# A nanobody against a bacterial DUF2442 protein

The target was a bacterial DUF2442 domain-containing protein, possibly one domain of a longer chain.

Target sequence: MIPKVIEIKPLEGYRLWLRFHDGTSGTVDLSAELWGPMFEPLKDKNLFAQATIDPELETVTWPNGADLAPEFLYQQTVQS

Starting nanobody: EVQLQESGGGLVQAGGSLRLSCAASGSTSDIYVMGWYRQAPGKQREVVAVIVDNGRTFYVDSVKGRFTISRDNAKNTVYLQMNSLKPEDTAVYYCNVVNRSRRREAEWGKGTLVTVSS

Folding the sequences together gives this model.
């Protein structure tokens, strides 16, 4: 089953607090993920803070179209 | 593989307008995001505006209200309407495309120079 992100709170330091469909929650540090054409612009903290949940993908997306695989976010959350 | 052809750059006085175009050709069916970036001398390339295949747009704060991005999906072409230009907008402008299947990579154009004189 693919994890579903249901709640998000952007935090300082390129971090997100996330809650998933199964009640799992935690903080993910995304500072190492900010590379390449879609993710380098997220180094702008104002843009990073505009992270939302895409209702179709049920994962994190940003206004410039960047998104992250929910399986990746789930794995990072449970390992934290 | 996508090939990109920019046009529309040039010299303009402050307060003026330019319209940039970028046509994509080749394997265009997987294009997800089209965008404009710029690089001024001695600075890093920065995002200016992007448009997602669902029409959602993003602009860097310094160009909001002055620049408008649009795309014609039938022609695989992205446009940047640049109004109220300032000398600070002087840069080489690059278009790019990001494919849905390879979101960590982009195809880049060769760039078009925009010079805004005071």
């Amino acid at each position: 089953m693919i994890p579903k992100v249901i709640e998000i709170k952007p935090l300082e330091g390129y971090r997100l607090w996330l809650r998933f469909h199964d009640g799992t929650s935690g903080t993910v540090d995304l500072s190492a993920e900010l590379w390449g054409p879609m993710f380098e612009p997220l180094k702008d903290k104002n843009l990073f803070a505009q992270a939302t949940i895409d209702p179709e993908l049920e994962t994190v997306t940003w206004p410039n179209g960047a998104d992250l695989a929910p399986e990746f976010l789930y794995q990072q959350t449970v390992q934290s | 593989e996508v090939q990109l052809q920019e046009s529309g750059g040039g010299l303009v006085q402050a307060g003026g307008s330019l319209r940039l175009s970028c046509a994509a050709s080749g394997s265009t069916s997987d294009i997800y995001v089209m965008g404009w970036y710029r690089q001024a001398p001695g600075k890093q390339r920065e995002v200016v505006a992007v448009i997602v295949d669902n029409g959602r747009t993003f602009y860097v704060d310094s160009v909001k209200g002055r620049f408008t991005i649009s795309r014609d999906n039938a022609k695989n072409t992205v446009y940047l309407q640049m109004n109220s230009l300032k000398p600070e907008d002087t840069a080489v402008y690059y278009c790019n495309v990001v494919n849905r299947s390879r979101r960590r990579e982009a195809e880049w154009g060769k760039g078009t120079l925009v010079t805004v004189s005071s």

The target's site consisted largely of two stretches rich in loops, Glu33 to Leu47 and Thr61 to Leu68, mixing hydrophobic side chains, prolines and acidic residues. Numbering is sequential along each chain and follows no antibody scheme. All structures and outcomes here were computed, not measured.

## 1. Val98 to Leu and Arg104 to Lys

These CDR3 mutations underperformed the starting design in silico. The binder's Val98 had rested against target Met38. Its Arg104 had formed a salt bridge with target Glu33, hydrogen-bonded to the backbone of Glu33 and Trp35, and lain against Trp35 and Phe39. The variant had no reliable pose, and either change could have been responsible.

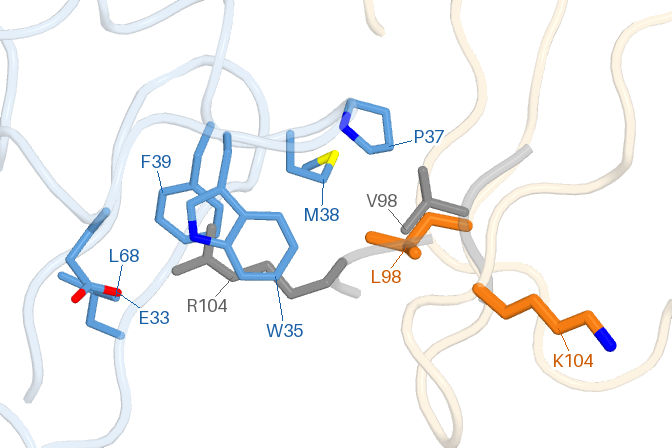
Val98 to Leu and Arg104 to Lys, overlaid on the earlier pose near target Glu33, Trp35, Met38 and Phe39, with old side chains gray, new ones orange and target residues blue. These views use one predicted model apiece and draw its polar contacts as dashes; the text counts only contacts that most of the models share.

## 2. Arg56 to Ser and Arg104 to Lys

This pair ranked worse. The binder's Arg56, in CDR2, had only grazed target Thr61, Trp62, Pro63 and Gly65. With the variant's placement uncertain, suspicion fell on Lys104, which kept the charge but lacked arginine's flat group of hydrogen-bond donors.

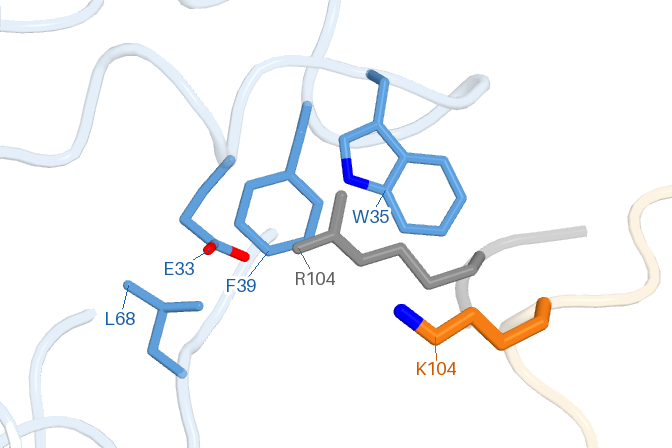
Arg104 to Lys, overlaid on the earlier pose beside target Glu33, Trp35 and Phe39.

## 3. Phe58 to Ile and Val98 to Tyr

Predicted affinity fell. The binder's Phe58, in CDR2, had covered target Leu47, Pro63 and Asn64. Isoleucine may have covered less, or tyrosine may have crowded target Met38, but no dependable pose emerged to distinguish these possibilities.

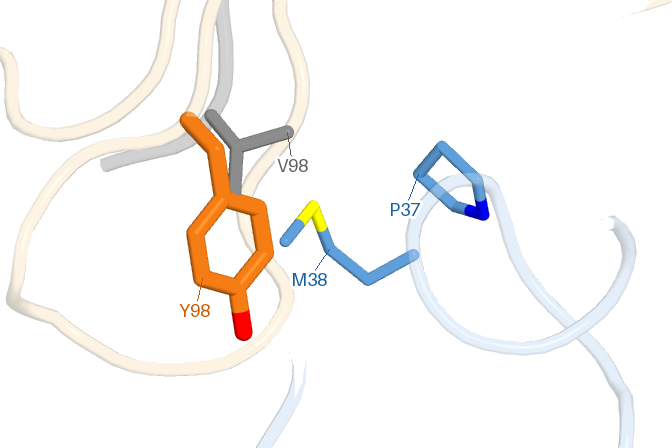
Val98 to Tyr, overlaid on the earlier pose near target Pro37 and Met38.

## 4. Tyr32 to Asn and Arg104 to Lys

The variant underperformed in silico. The binder's Tyr32, in CDR1, had hydrogen-bonded to the backbone of target Gly65, which the shorter asparagine might not reach. The model could not place the variant with confidence, and Lys104 again confounded the result.

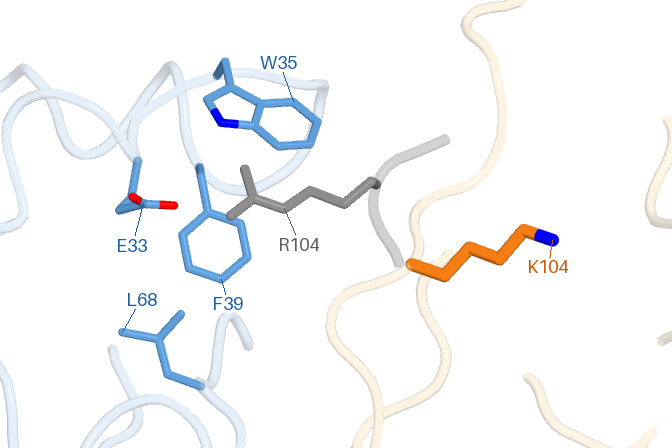
Arg104 to Lys beside target Glu33, Trp35 and Phe39.

## 5. Thr57 to Gly and Arg104 to Lys

These mutations were expected to reduce affinity. The binder's Thr57 had merely brushed target Pro63, and the variant's pose was unresolved. Glycine could have loosened CDR2, although the recurrence of Lys104 pointed toward the loss of arginine.

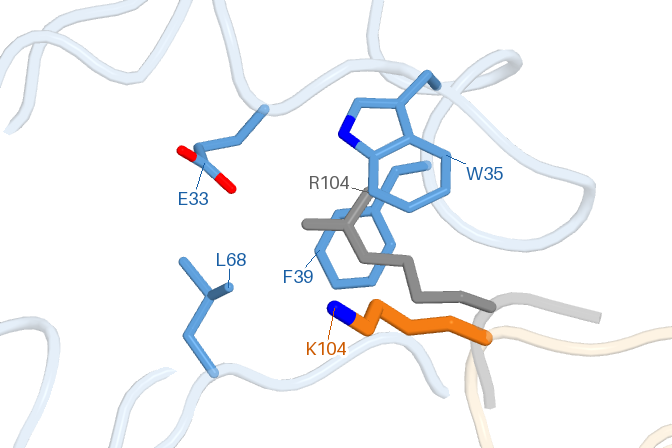
Arg104 to Lys, overlaid on the earlier pose near target Glu33, Trp35 and Phe39.

## 6. Ala106 to Ser

This single mutation ranked worse. The binder's Ala106, in CDR3, had sat against target Pro37, whereas the serine variant found no convincing pose. A hydroxyl probably suited the nonpolar proline ring poorly.

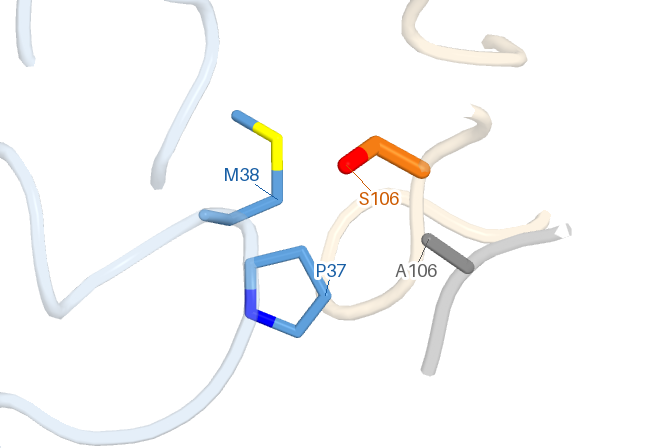
Ala106 to Ser near target Pro37 and Met38.

## 7. Thr57 to Tyr

Predicted affinity stayed about level, and the starting design remained the best design so far. Like threonine, the binder's new tyrosine only skimmed target Pro63, suggesting room for bulk but little for it to grip.

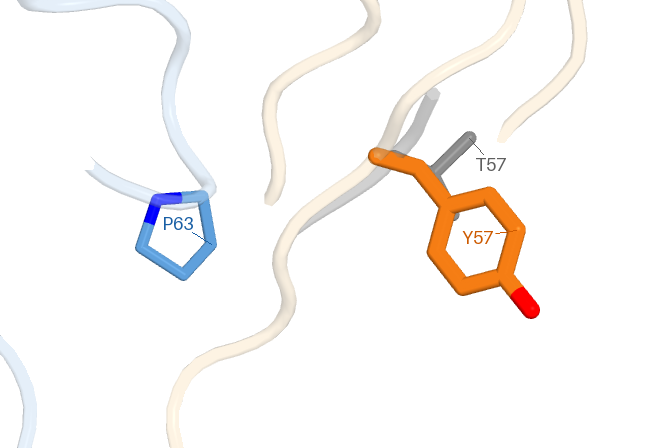
Thr57 to Tyr beside target Pro63.

## 8. Thr57 to Ile and Arg103 to Ile

The pair far outperformed the starting design in silico and became the best design so far. In CDR3, the binder's residue 103 traded a salt bridge with target Asp67 for nonpolar contact with Met38, while Ile57 made no consistent contact. The binder's Tyr32 and framework Tyr37 also settled against target Gly65 and Pro37, respectively. Burying nonpolar surface may have been worth more than the ion pair, but this trial could not separate the mutations.

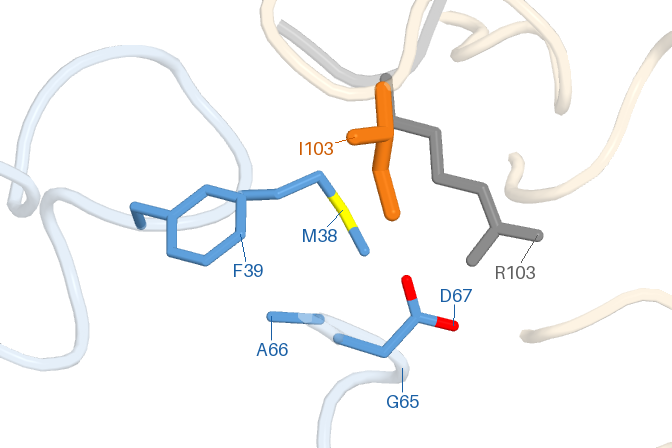
Arg103 to Ile near target Met38, Ala66 and Asp67.

## 9. Asn96 to Ser

This mutation ranked better and was carried forward. The binder's Asn96, at the base of CDR3, had lightly touched target Pro37, and serine made no lasting contact. Meanwhile, the binder's Arg56 came to rest on target Pro63. The benefit was probably indirect, perhaps a small shift in how the nanobody sat.

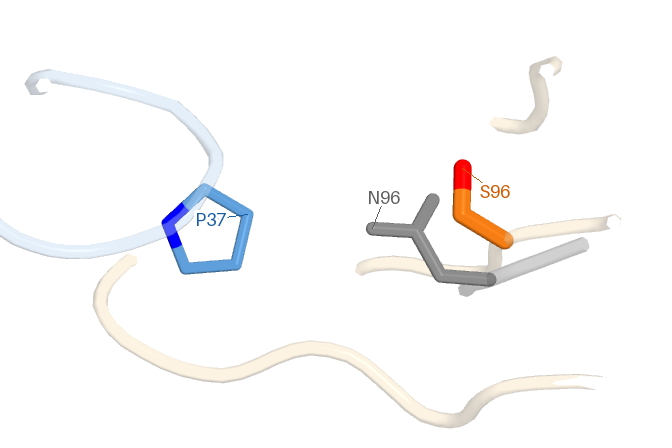
Asn96 to Ser near target Pro37.

## 10. Val33 to Thr and Val98 to Thr

The ranking hardly moved, and neither mutation was kept. Both binder threonines lay against target Met38 as the valines had, although the binder's Val50 lost contact with target Asn64. Threonine shares valine's branched shape, which seemed to matter more here than being wholly nonpolar.

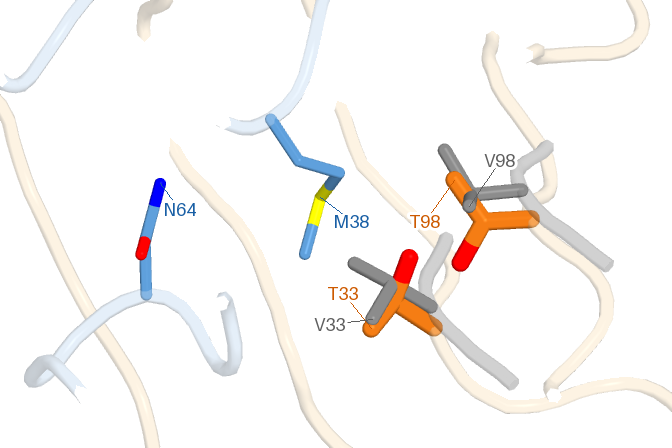
Val33 to Thr and Val98 to Thr near target Met38 and Asn64.

## 11. Phe58 to Tyr

The variant performed about the same in silico and was not adopted. The binder's tyrosine covered target Leu47, Pro63 and Asn64 just as phenylalanine had, so the ring apparently did the work.

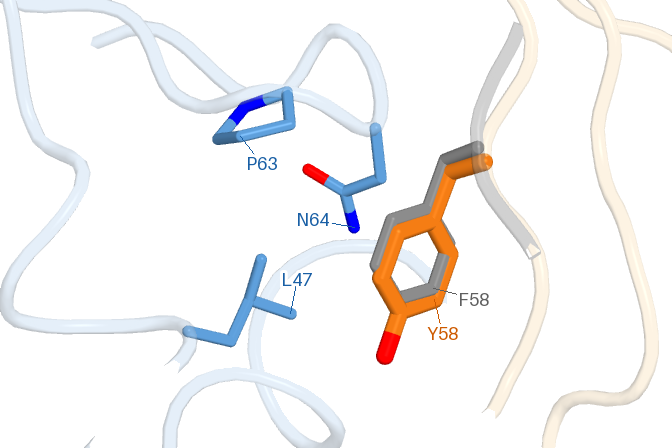
Phe58 to Tyr beside target Leu47, Pro63 and Asn64.

## 12. Phe58 to Glu

Predicted affinity fell sharply. The binder lost the ring that had covered target Leu47, Pro63 and Asn64, and no trustworthy pose remained. A carboxylate was probably costly to bury against this partly nonpolar patch on an acidic target.

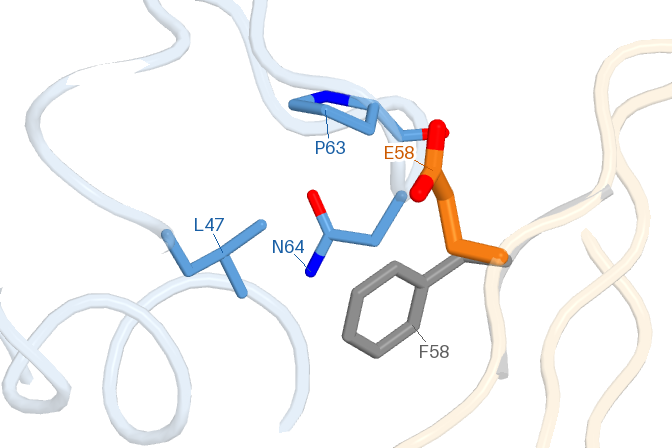
Phe58 to Glu, overlaid on the earlier pose beside target Leu47, Pro63 and Asn64.

## 13. Val52 to Thr and Arg104 to Gln

This combination ranked far worse. The binder's Val52, in CDR2, had been only in glancing contact with target Asn64 and Gly65. Neutral glutamine could not replace Arg104's salt bridge with target Glu33, making it the likelier cause, though the mutations were paired and the pose uncertain.

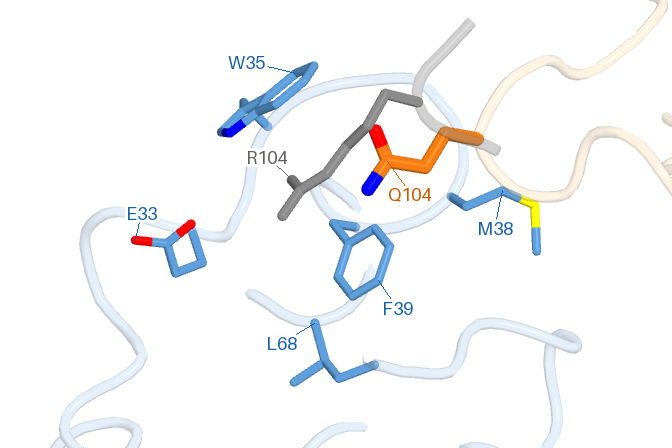
Arg104 to Gln near target Glu33, Trp35 and Phe39.

## 14. Arg100 to Lys and Glu105 to Arg

These CDR3 mutations were expected to reduce affinity greatly. In the best design so far, the binder's Arg100 formed a salt bridge with target Asp67, while its Glu105 grazed target Pro37. The variant could not be reliably positioned. Lysine may have paired less well, or the charge reversal may have disturbed an already arginine-rich loop.

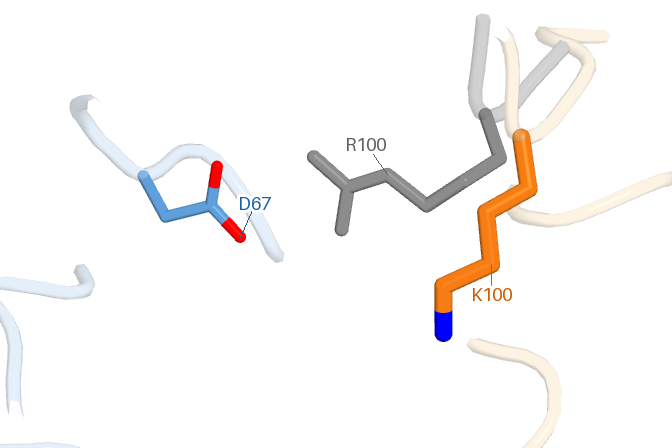
Arg100 to Lys, overlaid on the earlier pose beside target Asp67.

## 15. Asn54 to Asp and Phe58 to Tyr

The pair outperformed the best design so far in silico and replaced it. The binder's residue 54, in CDR2, had no stable target contact before or after. Its Tyr58 stayed against target Leu47 and Asn64 but no longer Pro63. Since Tyr58 alone had made little difference, Asp54 or the combination presumably helped, for reasons the contacts did not reveal.

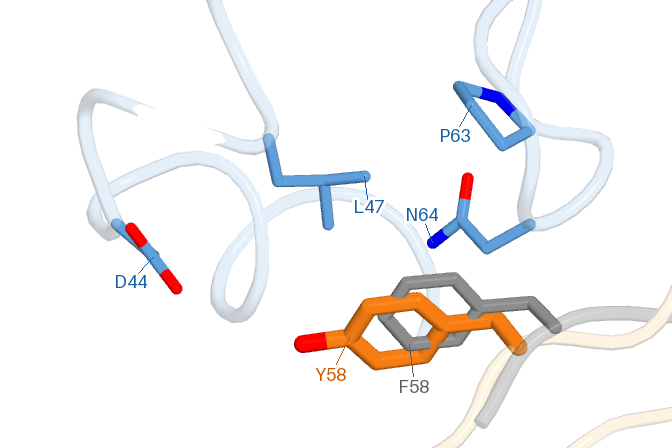
Phe58 to Tyr near target Asp44, Leu47, Pro63 and Asn64.

## 16. Ile103 to Arg

This reversion ranked far worse and was discarded. The binder's Ile103, by now resting on target Ala66, gave way to an arginine that restored the salt bridge with Asp67. This isolated position 103 and supported isoleucine as a major source of the gain in trial 8. An exposed ion pair, competing with water, was apparently worth less than nonpolar packing.

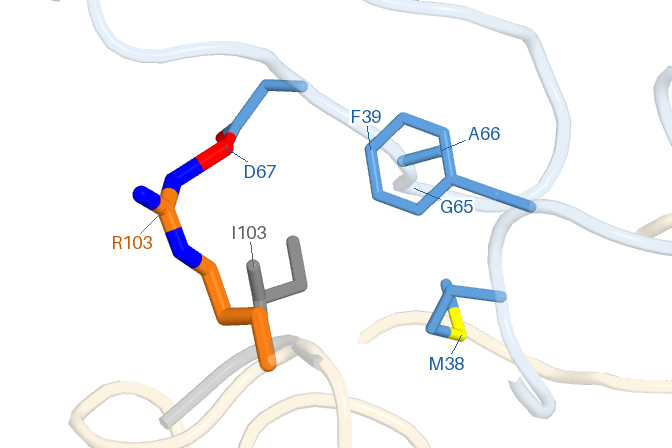
Ile103 to Arg near target Met38, Ala66 and Asp67.

## What the target wants from a binder

The best design overall came from trial 15 and ranked far better than the start, with a confidently predicted interface. It carried Asn54 to Asp, Thr57 to Ile, Phe58 to Tyr, Asn96 to Ser and Arg103 to Ile.

Final nanobody: EVQLQESGGGLVQAGGSLRLSCAASGSTSDIYVMGWYRQAPGKQREVVAVIVDDGRIYYVDSVKGRFTISRDNAKNTVYLQMNSLKPEDTAVYYCSVVNRSRIREAEWGKGTLVTVSS

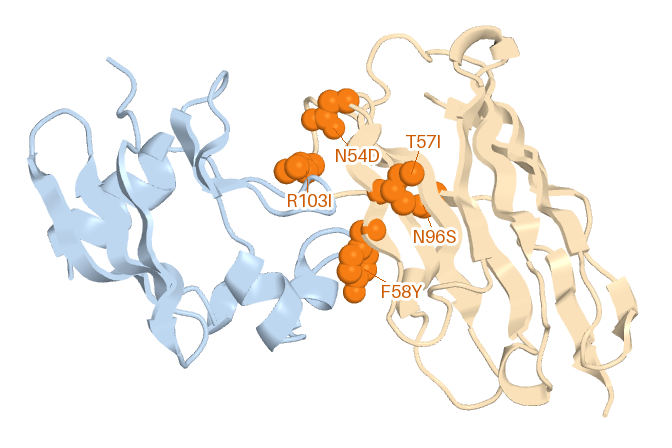
The final complex, with the target pale blue, the binder pale orange and side chains that differ from the start as orange spheres.

The predictions favored nonpolar isoleucine at binder position 103, near target Met38 and Ala66, and an aromatic ring at 58, against target Leu47 and Asn64. They also favored arginine at 104, engaging target Glu33, Trp35 and Phe39: every variant replacing it ranked worse, although each carried another mutation.

Target Met38 accepted valine or threonine at binder positions 33 and 98, while target Pro37 favored alanine over serine at 106. Serine ranked above asparagine at 96. In the final model, the binder's Tyr32, Tyr37 and Arg56 hydrogen-bonded to the backbone of target Gly65, Pro37 and Trp62, respectively, though none was tested alone. The binder's Asp61 lay near target Asp44, a possible repulsion left unexplored.

The predictions argued against glutamate at binder position 58, serine at 106 and arginine at 103, and less firmly against replacing Arg104 or changing Arg100 and Glu105 together. Even on this acidic target, they favored positive charge only in particular places.